The target is a U32 family peptidase from Clostridia.

Target sequence: MEAILVQVNPKEIDFLNKIIEGYDGLAMVTTADAKEGLVEVHVTPDTREEVIRILEDFPVPVKILRR

Starting antibody Fv, with heavy chain (HC) and light chain (LC) each numbered sequentially: VH: QVQLVQSGAEVKKPGASVKVSCKASGYISKHSIMHWVRQAPGQRLEWMGWIDSYVDYRRYSQKFQDRVTITRDTSTTTAYMELSSLRSEDTAVYYCALYYGFGLRGLRVIWGQGTMVTVSS VL: DIVMTQSPDSLAVSLGERATINCKSSQSLLGSSGSYNKLAWYQQKPGQPPNLLIYWANTLASGVPDRFSGSGSGTDFTLTISSLQAEDVAVYYCHQYNTSPYTFGGGTKVEIK

Folding the sequences together gives this model.
């Protein structure tokens, strides 16, 4: 399983989790550092590109640190 | 197929408030965002804010932040935009637009028919 | 705010000829992944809501005829109508959705010459 590392404002972590995990079976989300807003989005090779598209069009700012 | 039906045209006096409704018919994906956009006669479109269709999360344009309130009622699948302290320059057609697909099968946008709000003394 | 500047303000094109509309943003619209420009093109006819033509700068929306195409990256973008049809008479807007507040260009009115 691969992980996309992202950074968001810490207050947005819960929203990010809810949206990503709302796509049943698409990705799993873990918080790497809550104070810094660092979140790992765990994908498979089959879901990776679609998850990147979702993060790119995310309604709050998301910085992708490691694809 | 989702359709968005907005409330009817309004005529208001300066200083009043207006509340425009936008009712969705059909299924609304939990991965959708309802935007509100206005267009004054002969002018460009102007984004006002959005609300998530399922969680209580919303954002407003800084220009409107102290005058606009965007809400929703999930039991009736209806979103609302309320603009207070109306001025003549708020005369515009107000649209709701449902953005969904967030990178899944491509972006899709469904627009309401628009609601004309006229502010005159 | 990201300022979106379109040119020309109006354009008269003969039926079957190519129409080209330019859009410039005051800041880059390239998303954080480095792969997607967050730029859309809308068509609007009188008395109607806007209709999405293109998103991600160059991706044709569902149901849109392939005579429409988008190009560009960063701050400079182009909408092309390869062979203008009578039903293409409208105002066209570029729209950035990279940075809030999301902003629109001033529009380009396309007419038949």
């Amino acid at each position: 399983m691969e992980a996309i590392l992202v950074q968001v404002n810490p207050k947005e972590i819960d929203f990010l989790n809810k949206i990503i995990e709302g796509y049943d079976g698409l990705a799993m989300v873990t918080t790497a550092d809550a104070k810094e807003g660092l979140v790992e989005v765990h994908v498979t090779p089959d879901t990776r590109e679609e998850v990147i598209r979702i993060l790119e069009d995310f309604p709050v700012p998301v910085k992708i640190l490691r694809r | 197929q989702v359709q968005l039906v907005q409330s009817g045209a309004e005529v208001k006096k300066p200083g009043a408030s207006v509340k425009v409704s936008c009712k969705a018919s059909g299924y609304i994906s939990k991965h959708s965002i309802m935007h509100w956009v206005r267009q004054a006669p002969g002018q460009r479109l102007e984004w006002m804010g959005w609300i998530d269709s399922y969680v209580d999360y919303r954002r407003y344009s800084q220009k409107f932040q102290d005058r606009v309130t965007i809400t929703r009622d999930t039991s009736t699948t209806t979103a609302y935009m309320e603009l207070s302290s109306l001025r003549s320059e708020d005369t515009a057609v107000y649209y709701c637009a449902l953005y969904y697909g967030f990178g899944l099968r491509g972006l899709r946008v469904i627009w309401g028919q628009g609601t004309m709000v006229t502010v005159s003394s | 705010d990201i300022v979106m500047t379109q040119s020309p303000d109006s354009l008269a094109v003969s039926l079957g000829e190519r129409a080209t509309i330019n859009c410039k943003s005051s800041q880059s619209l390239l998303g954080s992944s480095g792969s997607y420009n967050k730029l859309a093109w809308y068509q609007q006819k009188p008395g109607q809501p806007p209709n999405l033509l293109i998103y991600w700068a160059n991706t044709l929306a569902s149901g849109v005829p392939d005579r429409f195409s988008g190009s560009g990256s960063g701050t400079d973008f182009t909408l092309t109508i390869s062979s203008l049809q009578a039903e293409d008479v409208a105002v066209y807007y570029c729209h950035q959705y990279n940075t809030s507040p999301y902003t629109f260009g001033g529009g380009t009115k396309v007419e038949i010459k």

Every structure and outcome here is computed, and none has been measured in an assay.

The first variant carries LC G31Y, and the predicted call is that it reduces binding. The swap puts a large aromatic ring on a flexible glycine position in CDR-L1. Neither design settles into a reliable placement on the target, so contacts cannot explain the loss. The starting design remains the running best.

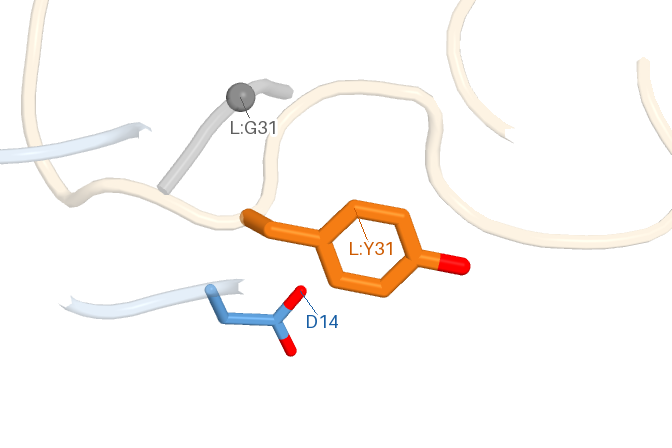
LC G31Y near target D14, with the old binder laid onto the new pose, the old side chain in gray, the new one in orange and target residues in blue. Dashes in these pictures mark polar contacts in a single prediction; only those that persist from model to model count as bonds in the text.

With LC K38S, the binder is predicted to bind the target less readily. A long, positive side chain in CDR-L1 becomes a short, neutral one. The docking is again too uncertain to show why this matters, and the lysine stays.

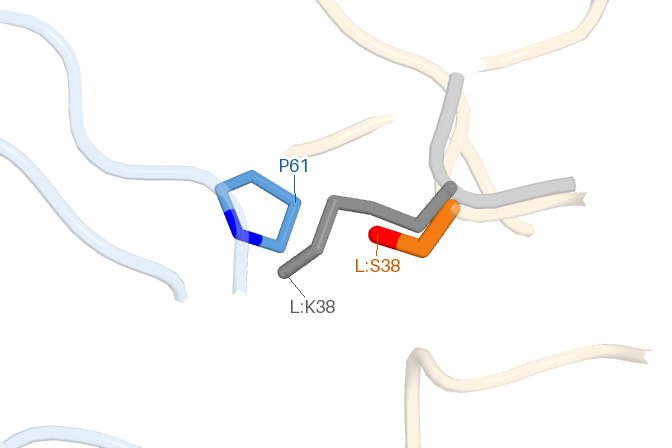
LC K38S near target P61, with the old binder laid onto the new pose.

Against the running best, the HC D52A/Y57E/L104K variant is predicted to bind far tighter, and the complex now takes a well-defined shape. In CDR-H2, HC A52 and HC E57 both rest against target F15, although the glutamate also comes close to the like charge of target E12. In CDR-H3, HC K104 lies against target E50 and hydrogen-bonds to it through its own backbone.

Alanine plausibly suits an aromatic neighbor better than aspartate, which is costly to bury, and lysine complements an acidic patch. No swap can be credited alone, and all three go forward in the new running best.

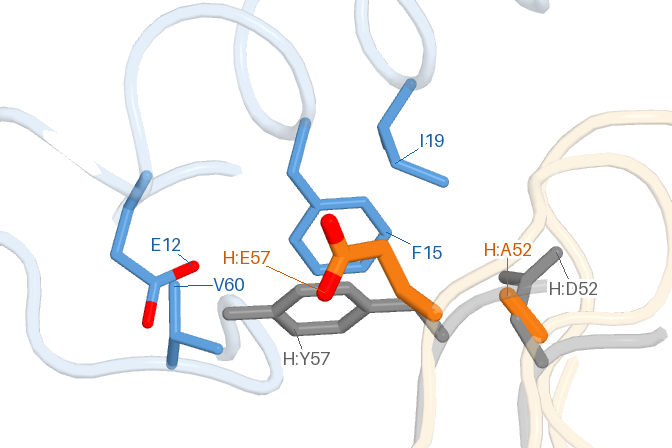
HC Y57E and HC D52A with target E12, F15, I19 and V60.

Next comes HC Y99K, which is predicted to enhance binding. Neither side chain at this CDR-H3 position keeps a stable contact with the target, so direct interactions do not account for the gain. Attraction to nearby target D57 or a change in the loop's shape might contribute. The lysine joins the running best.

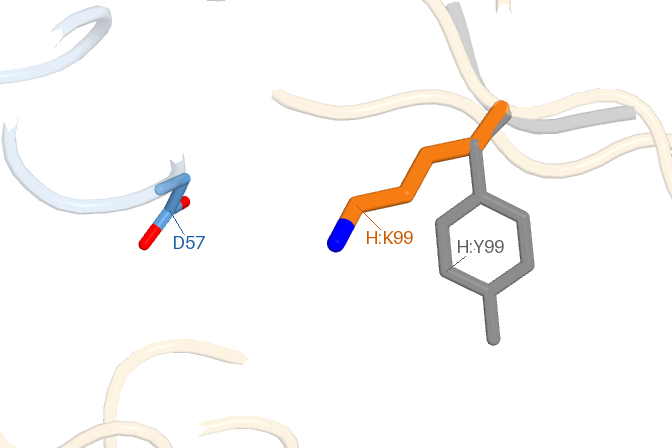
HC Y99K with target D57.

Given HC I33L/LC W56H, the binder is expected to engage the target less readily. In CDR-H1, leucine meets target P59 just as isoleucine does. In CDR-L2, histidine keeps the tryptophan's hydrogen bond to target D57 but loses its packing against target R53 and D57.

Elsewhere, HC W50 leaves target V60, HC E57 nears another like charge in target D14, and the hydrogen bonding to target E56 passes from LC S33 to LC S35. The smaller ring may cover too little surface, though the two swaps are not separated. Neither is kept.

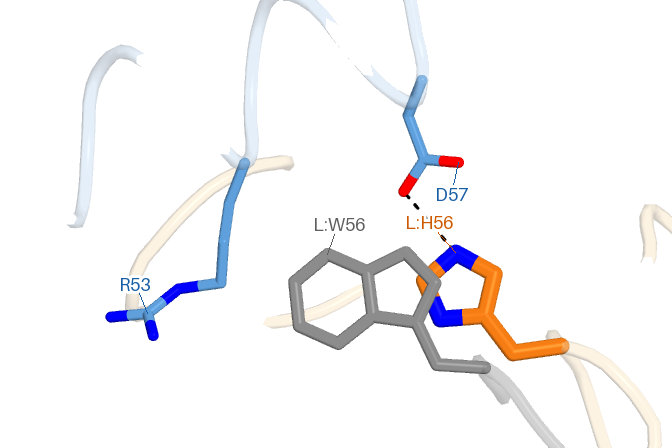
LC W56H with target R53 and D57.

The HC V55I/HC R105G/LC G31Y variant binds far weaker than the running best in the prediction. Beforehand, HC V55 in CDR-H2 sits against target F15 and K18, HC R105 in CDR-H3 has no lasting contact, and LC G31 only grazes target E56. Afterward, the binder has no dependable placement. Extra bulk at the interface or a looser CDR-H3 could be responsible, and all three swaps are dropped.

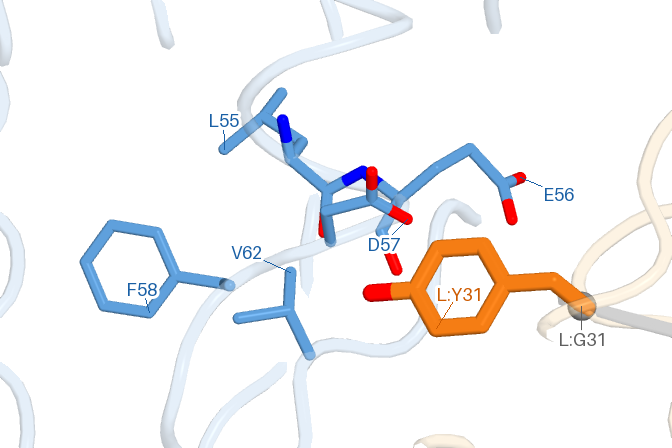
LC G31Y with target L55, E56, D57, F58 and V62, the variant laid onto the earlier design's pose.

For HC H31I/LC G31Y/LC S32E, the computed verdict is sharply reduced binding. In the running best, HC H31 in CDR-H1 lies against target Y23 and hydrogen-bonds to the backbone of target G22, while LC S32 bonds to the backbone of target V62 and I64. Isoleucine has no polar group, and glutamate cannot stand in for a short hydroxyl donor. The variant loses its defined pose, leaving each swap's share unknown, and is set aside.

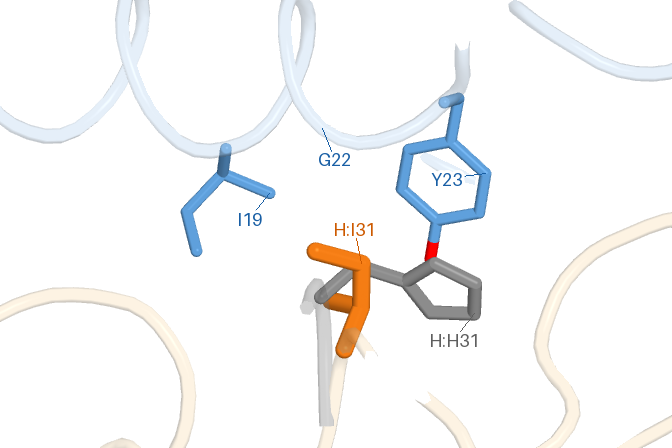
HC H31I with target I19, G22 and Y23.

Carrying LC S35N/W56T, the binder is modelled as binding much less readily. LC S35 in CDR-L1 hydrogen-bonds to target R67, whereas asparagine merely brushes target I52, E56 and R67. Threonine gives up the tryptophan's packing and hydrogen bond, retaining only a faint touch on target R53. LC K38 trades packing on target D57 for a salt bridge, apparently too little compensation for two weakened anchors. The running best is unchanged.

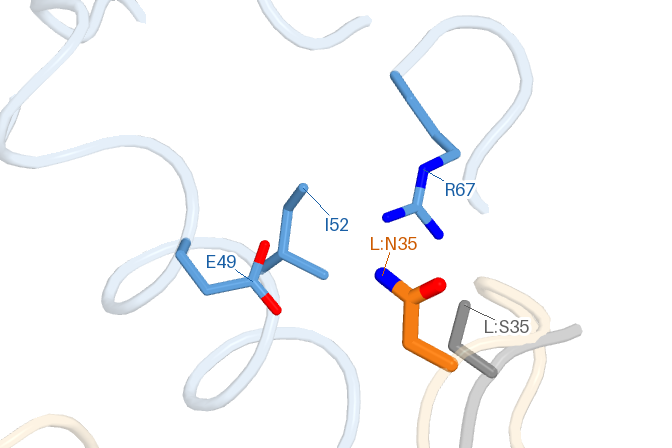
LC S35N with target E49, I52 and R67.

Set beside the running best, the LC G34A variant is predicted to bind weaker. Both residues make only glancing contact with target E56, so the contacts offer no explanation. Glycine allows backbone angles that alanine disfavors, which may matter in this version of CDR-L1. The variant is not adopted.

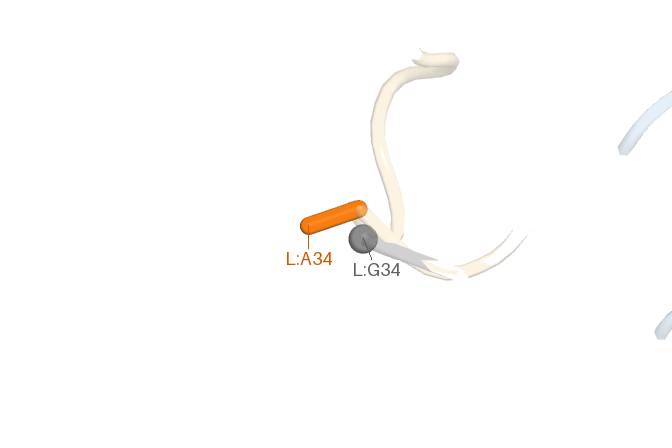
LC G34A, with no target residue close enough to be drawn.

The prediction for HC V55L/G103R is essentially no change in binding. Leucine keeps the valine's contacts with target F15 and K18 and extends to target I19. In CDR-H3, where glycine scarcely reaches target E50, arginine forms a salt bridge with it and leans on target Y23.

Further salt bridges join HC K99 to target D57 and LC K38 to target E56. However, HC F102 and LC K38 stop packing against target D57, and LC S32 loses its bond to the backbone of target V62. The gains and losses seem to cancel, and the running best stands.

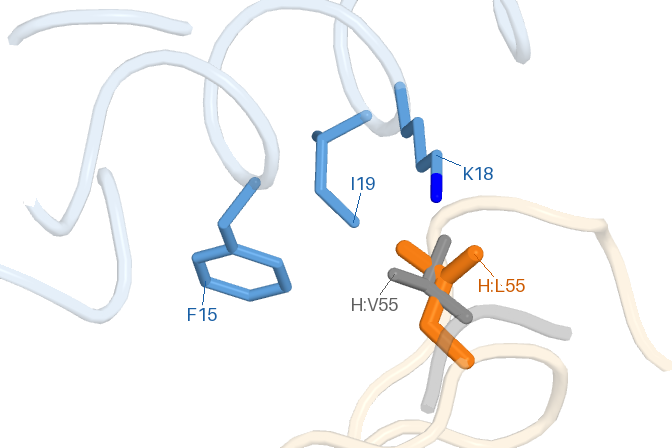
HC V55L with target F15, K18 and I19.

With LC G31Y/Y36R, the binder is expected to bind far less readily. The new LC Y31 packs against target E56, V62 and I64 and bonds to the backbone of target V62. Its neighbors fare poorly: LC S32 loses its own bond to that backbone, and LC S33 loses its bonds to target E56.

Further along CDR-L1, LC Y36 hydrogen-bonds to target R53 and packs against target R53 and E56. Arginine there gains a salt bridge to target E56 but places a positive charge beside target R53. Displaced serines and charge repulsion are both plausible costs, and neither swap is retained.

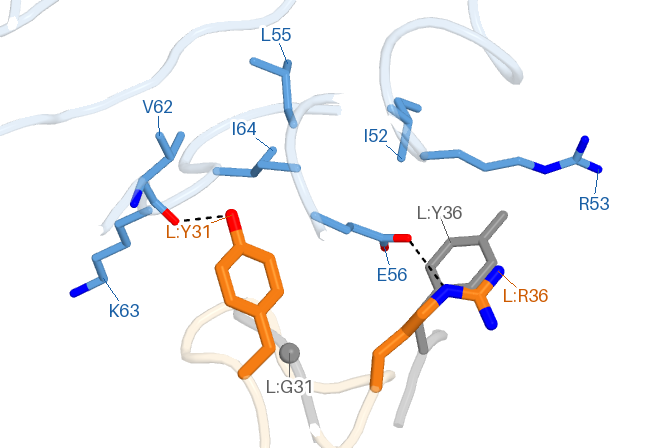
LC Y36R and LC G31Y with target I52, R53, L55, E56, V62, K63 and I64.

Compared with the running best, the HC F102T/LC G34A variant is predicted to bind tighter. In CDR-H3, phenylalanine packs against target I54 and D57. Threonine gives up the first contact, keeps the second and adds a hydrogen bond to target D57, a natural pairing of hydroxyl and carboxylate. LC A34 has no persistent contact.

HC K30 now meets target G22, HC H31 hydrogen-bonds to target Y23, and HC K104 regains its backbone bond to target E50, while LC Y36 stops packing on target R53. Since LC G34A alone is unfavorable, the threonine is the likelier source of the gain, though it is not tested alone. Both swaps enter the running best.

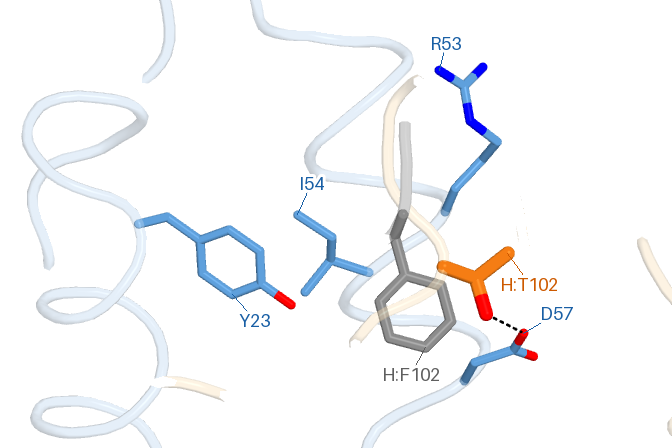
HC F102T with target Y23, R53, I54 and D57.

HC G101L draws a prediction of greatly reduced binding. The glycine, in CDR-H3, is only just in contact with target Y23, and with leucine the complex no longer has a reliable pose. The position probably lacks room for a branched side chain or needs glycine's backbone freedom. Glycine stays.

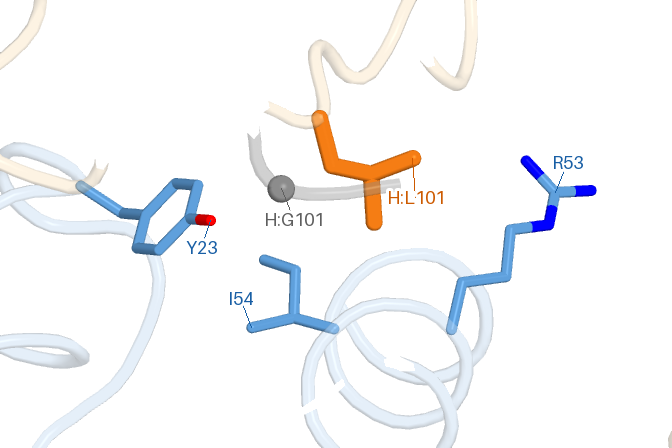
HC G101L with target Y23, R53 and I54.

Bearing HC G106I/LC N98L, the binder is computed to bind much less readily. Neither original residue, in CDR-H3 and CDR-L3 respectively, holds a contact with the target, yet the variant's docking becomes uncertain. An indirect effect on loop shape is possible, but the contacts do not show it. Both swaps are discarded.

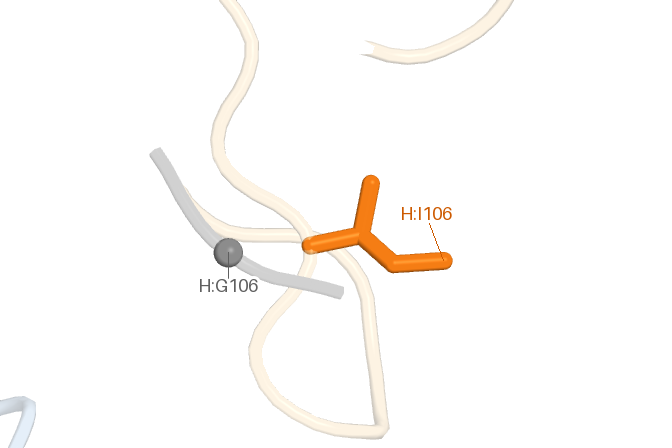
HC G106I, with no target residue close enough to be drawn.

Relative to the running best, the HC V55I/LC G31Y variant is predicted to bind far weaker. The valine's fit against target F15 and K18 and the glycine's light touch on target E56 give way to an ill-defined complex. Isoleucine is a modest change, so suspicion falls more on the tyrosine, although this pair cannot settle it. The running best is kept.

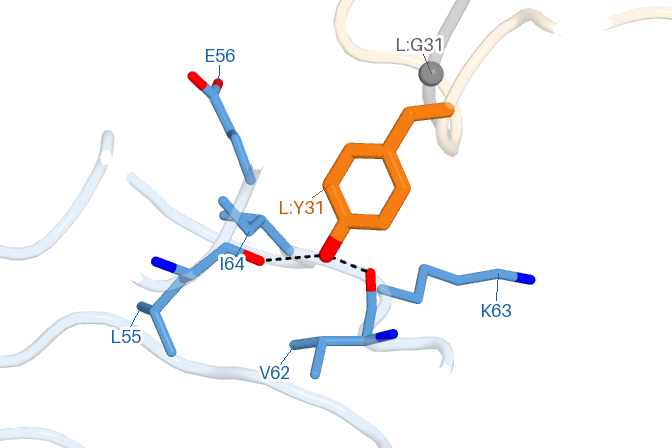
LC G31Y with target L55, E56, V62, K63 and I64.

For HC R58T/LC G31Y, the predicted call is a large drop in binding. HC R58 in CDR-H2 has no regular partner on the target, LC G31 skims target E56, and the variant again lacks a trustworthy pose. The recurring losses with LC G31Y suggest that this loop accommodates the ring poorly, though removing the arginine may also count. Neither swap goes forward.

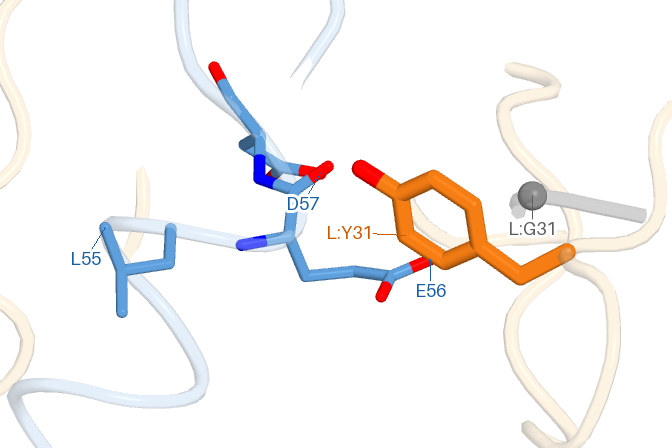
LC G31Y with target L55, E56 and D57, the variant laid onto the earlier design's pose.

With HC H31I alone, the binder is predicted to bind far less readily. Histidine both packs against target Y23 and hydrogen-bonds to it. Isoleucine packs against target G22 and Y23 but cannot make that bond. HC T102 also loses its hydrogen bond to target D57, while LC S33 gains packing on target E56. The site appears to need polar pairing as well as shape, and histidine stays.

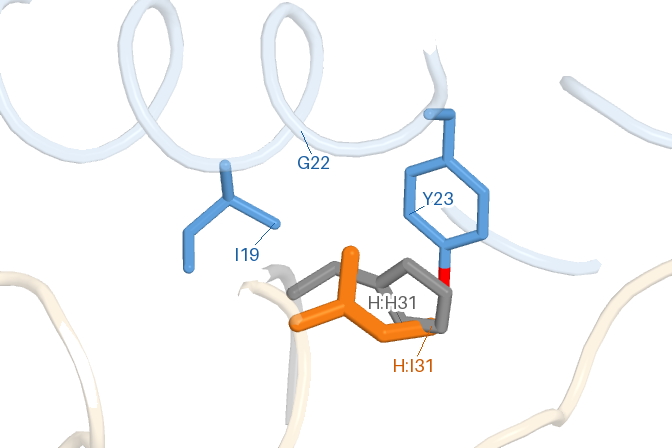
HC H31I with target I19, G22 and Y23.

The overall best design carries HC D52A/Y57E/Y99K/F102T/L104K and LC G34A. It has a confidently modelled interface and is predicted to bind far better than the starting design.

Its sequence is: VH: QVQLVQSGAEVKKPGASVKVSCKASGYISKHSIMHWVRQAPGQRLEWMGWIASYVDERRYSQKFQDRVTITRDTSTTTAYMELSSLRSEDTAVYYCALKYGTGKRGLRVIWGQGTMVTVSS VL: DIVMTQSPDSLAVSLGERATINCKSSQSLLGSSASYNKLAWYQQKPGQPPNLLIYWANTLASGVPDRFSGSGSGTDFTLTISSLQAEDVAVYYCHQYNTSPYTFGGGTKVEIK

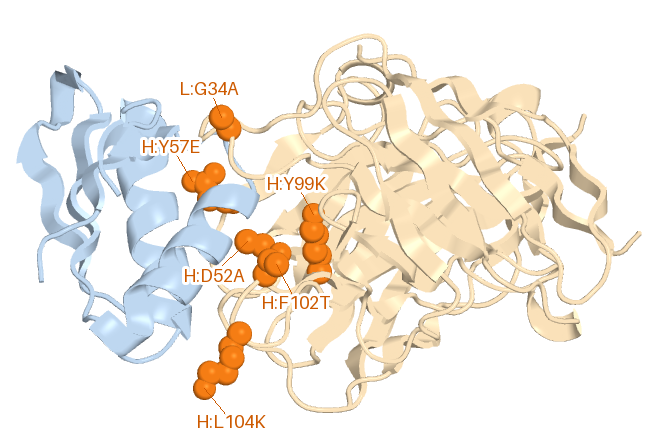
The whole final complex, with the target in pale blue, the binder in pale orange and the side chains that differ from the start as orange spheres.

The predictions favor a binder that covers target F15, K18, P59 and V60 with nonpolar surface, supplied here by HC I33, W50 and V55. HC E57 also rests on target F15, close to the like charge of target E12, which pairs with HC R59. Target Y23 is best met by a residue that both packs and hydrogen-bonds, as HC H31 does.

Around target E50, E56 and D57, the models favor hydrogen-bonding groups and positive charge: a small hydroxyl at HC T102, a broad ring at LC W56, and lysines at HC K104 and LC K38, with HC K99 helping without steady contact. LC Y36 packs on target E56, the short serines LC S32, S33 and S35 bond to the target V62 backbone, E56 and R67 respectively, and LC Y102 bonds to the backbone of target P59.

The predictions argue against bulk at HC G101 or LC G31 and against a purely nonpolar residue at HC H31. Less directly, since these swaps come in combinations, they disfavor shrinking LC W56 or placing a positive charge beside target R53. New contacts, salt bridges included, bring no predicted gain in the variants where they come at the cost of the CDR-L1 serines' bond to the target V62 backbone.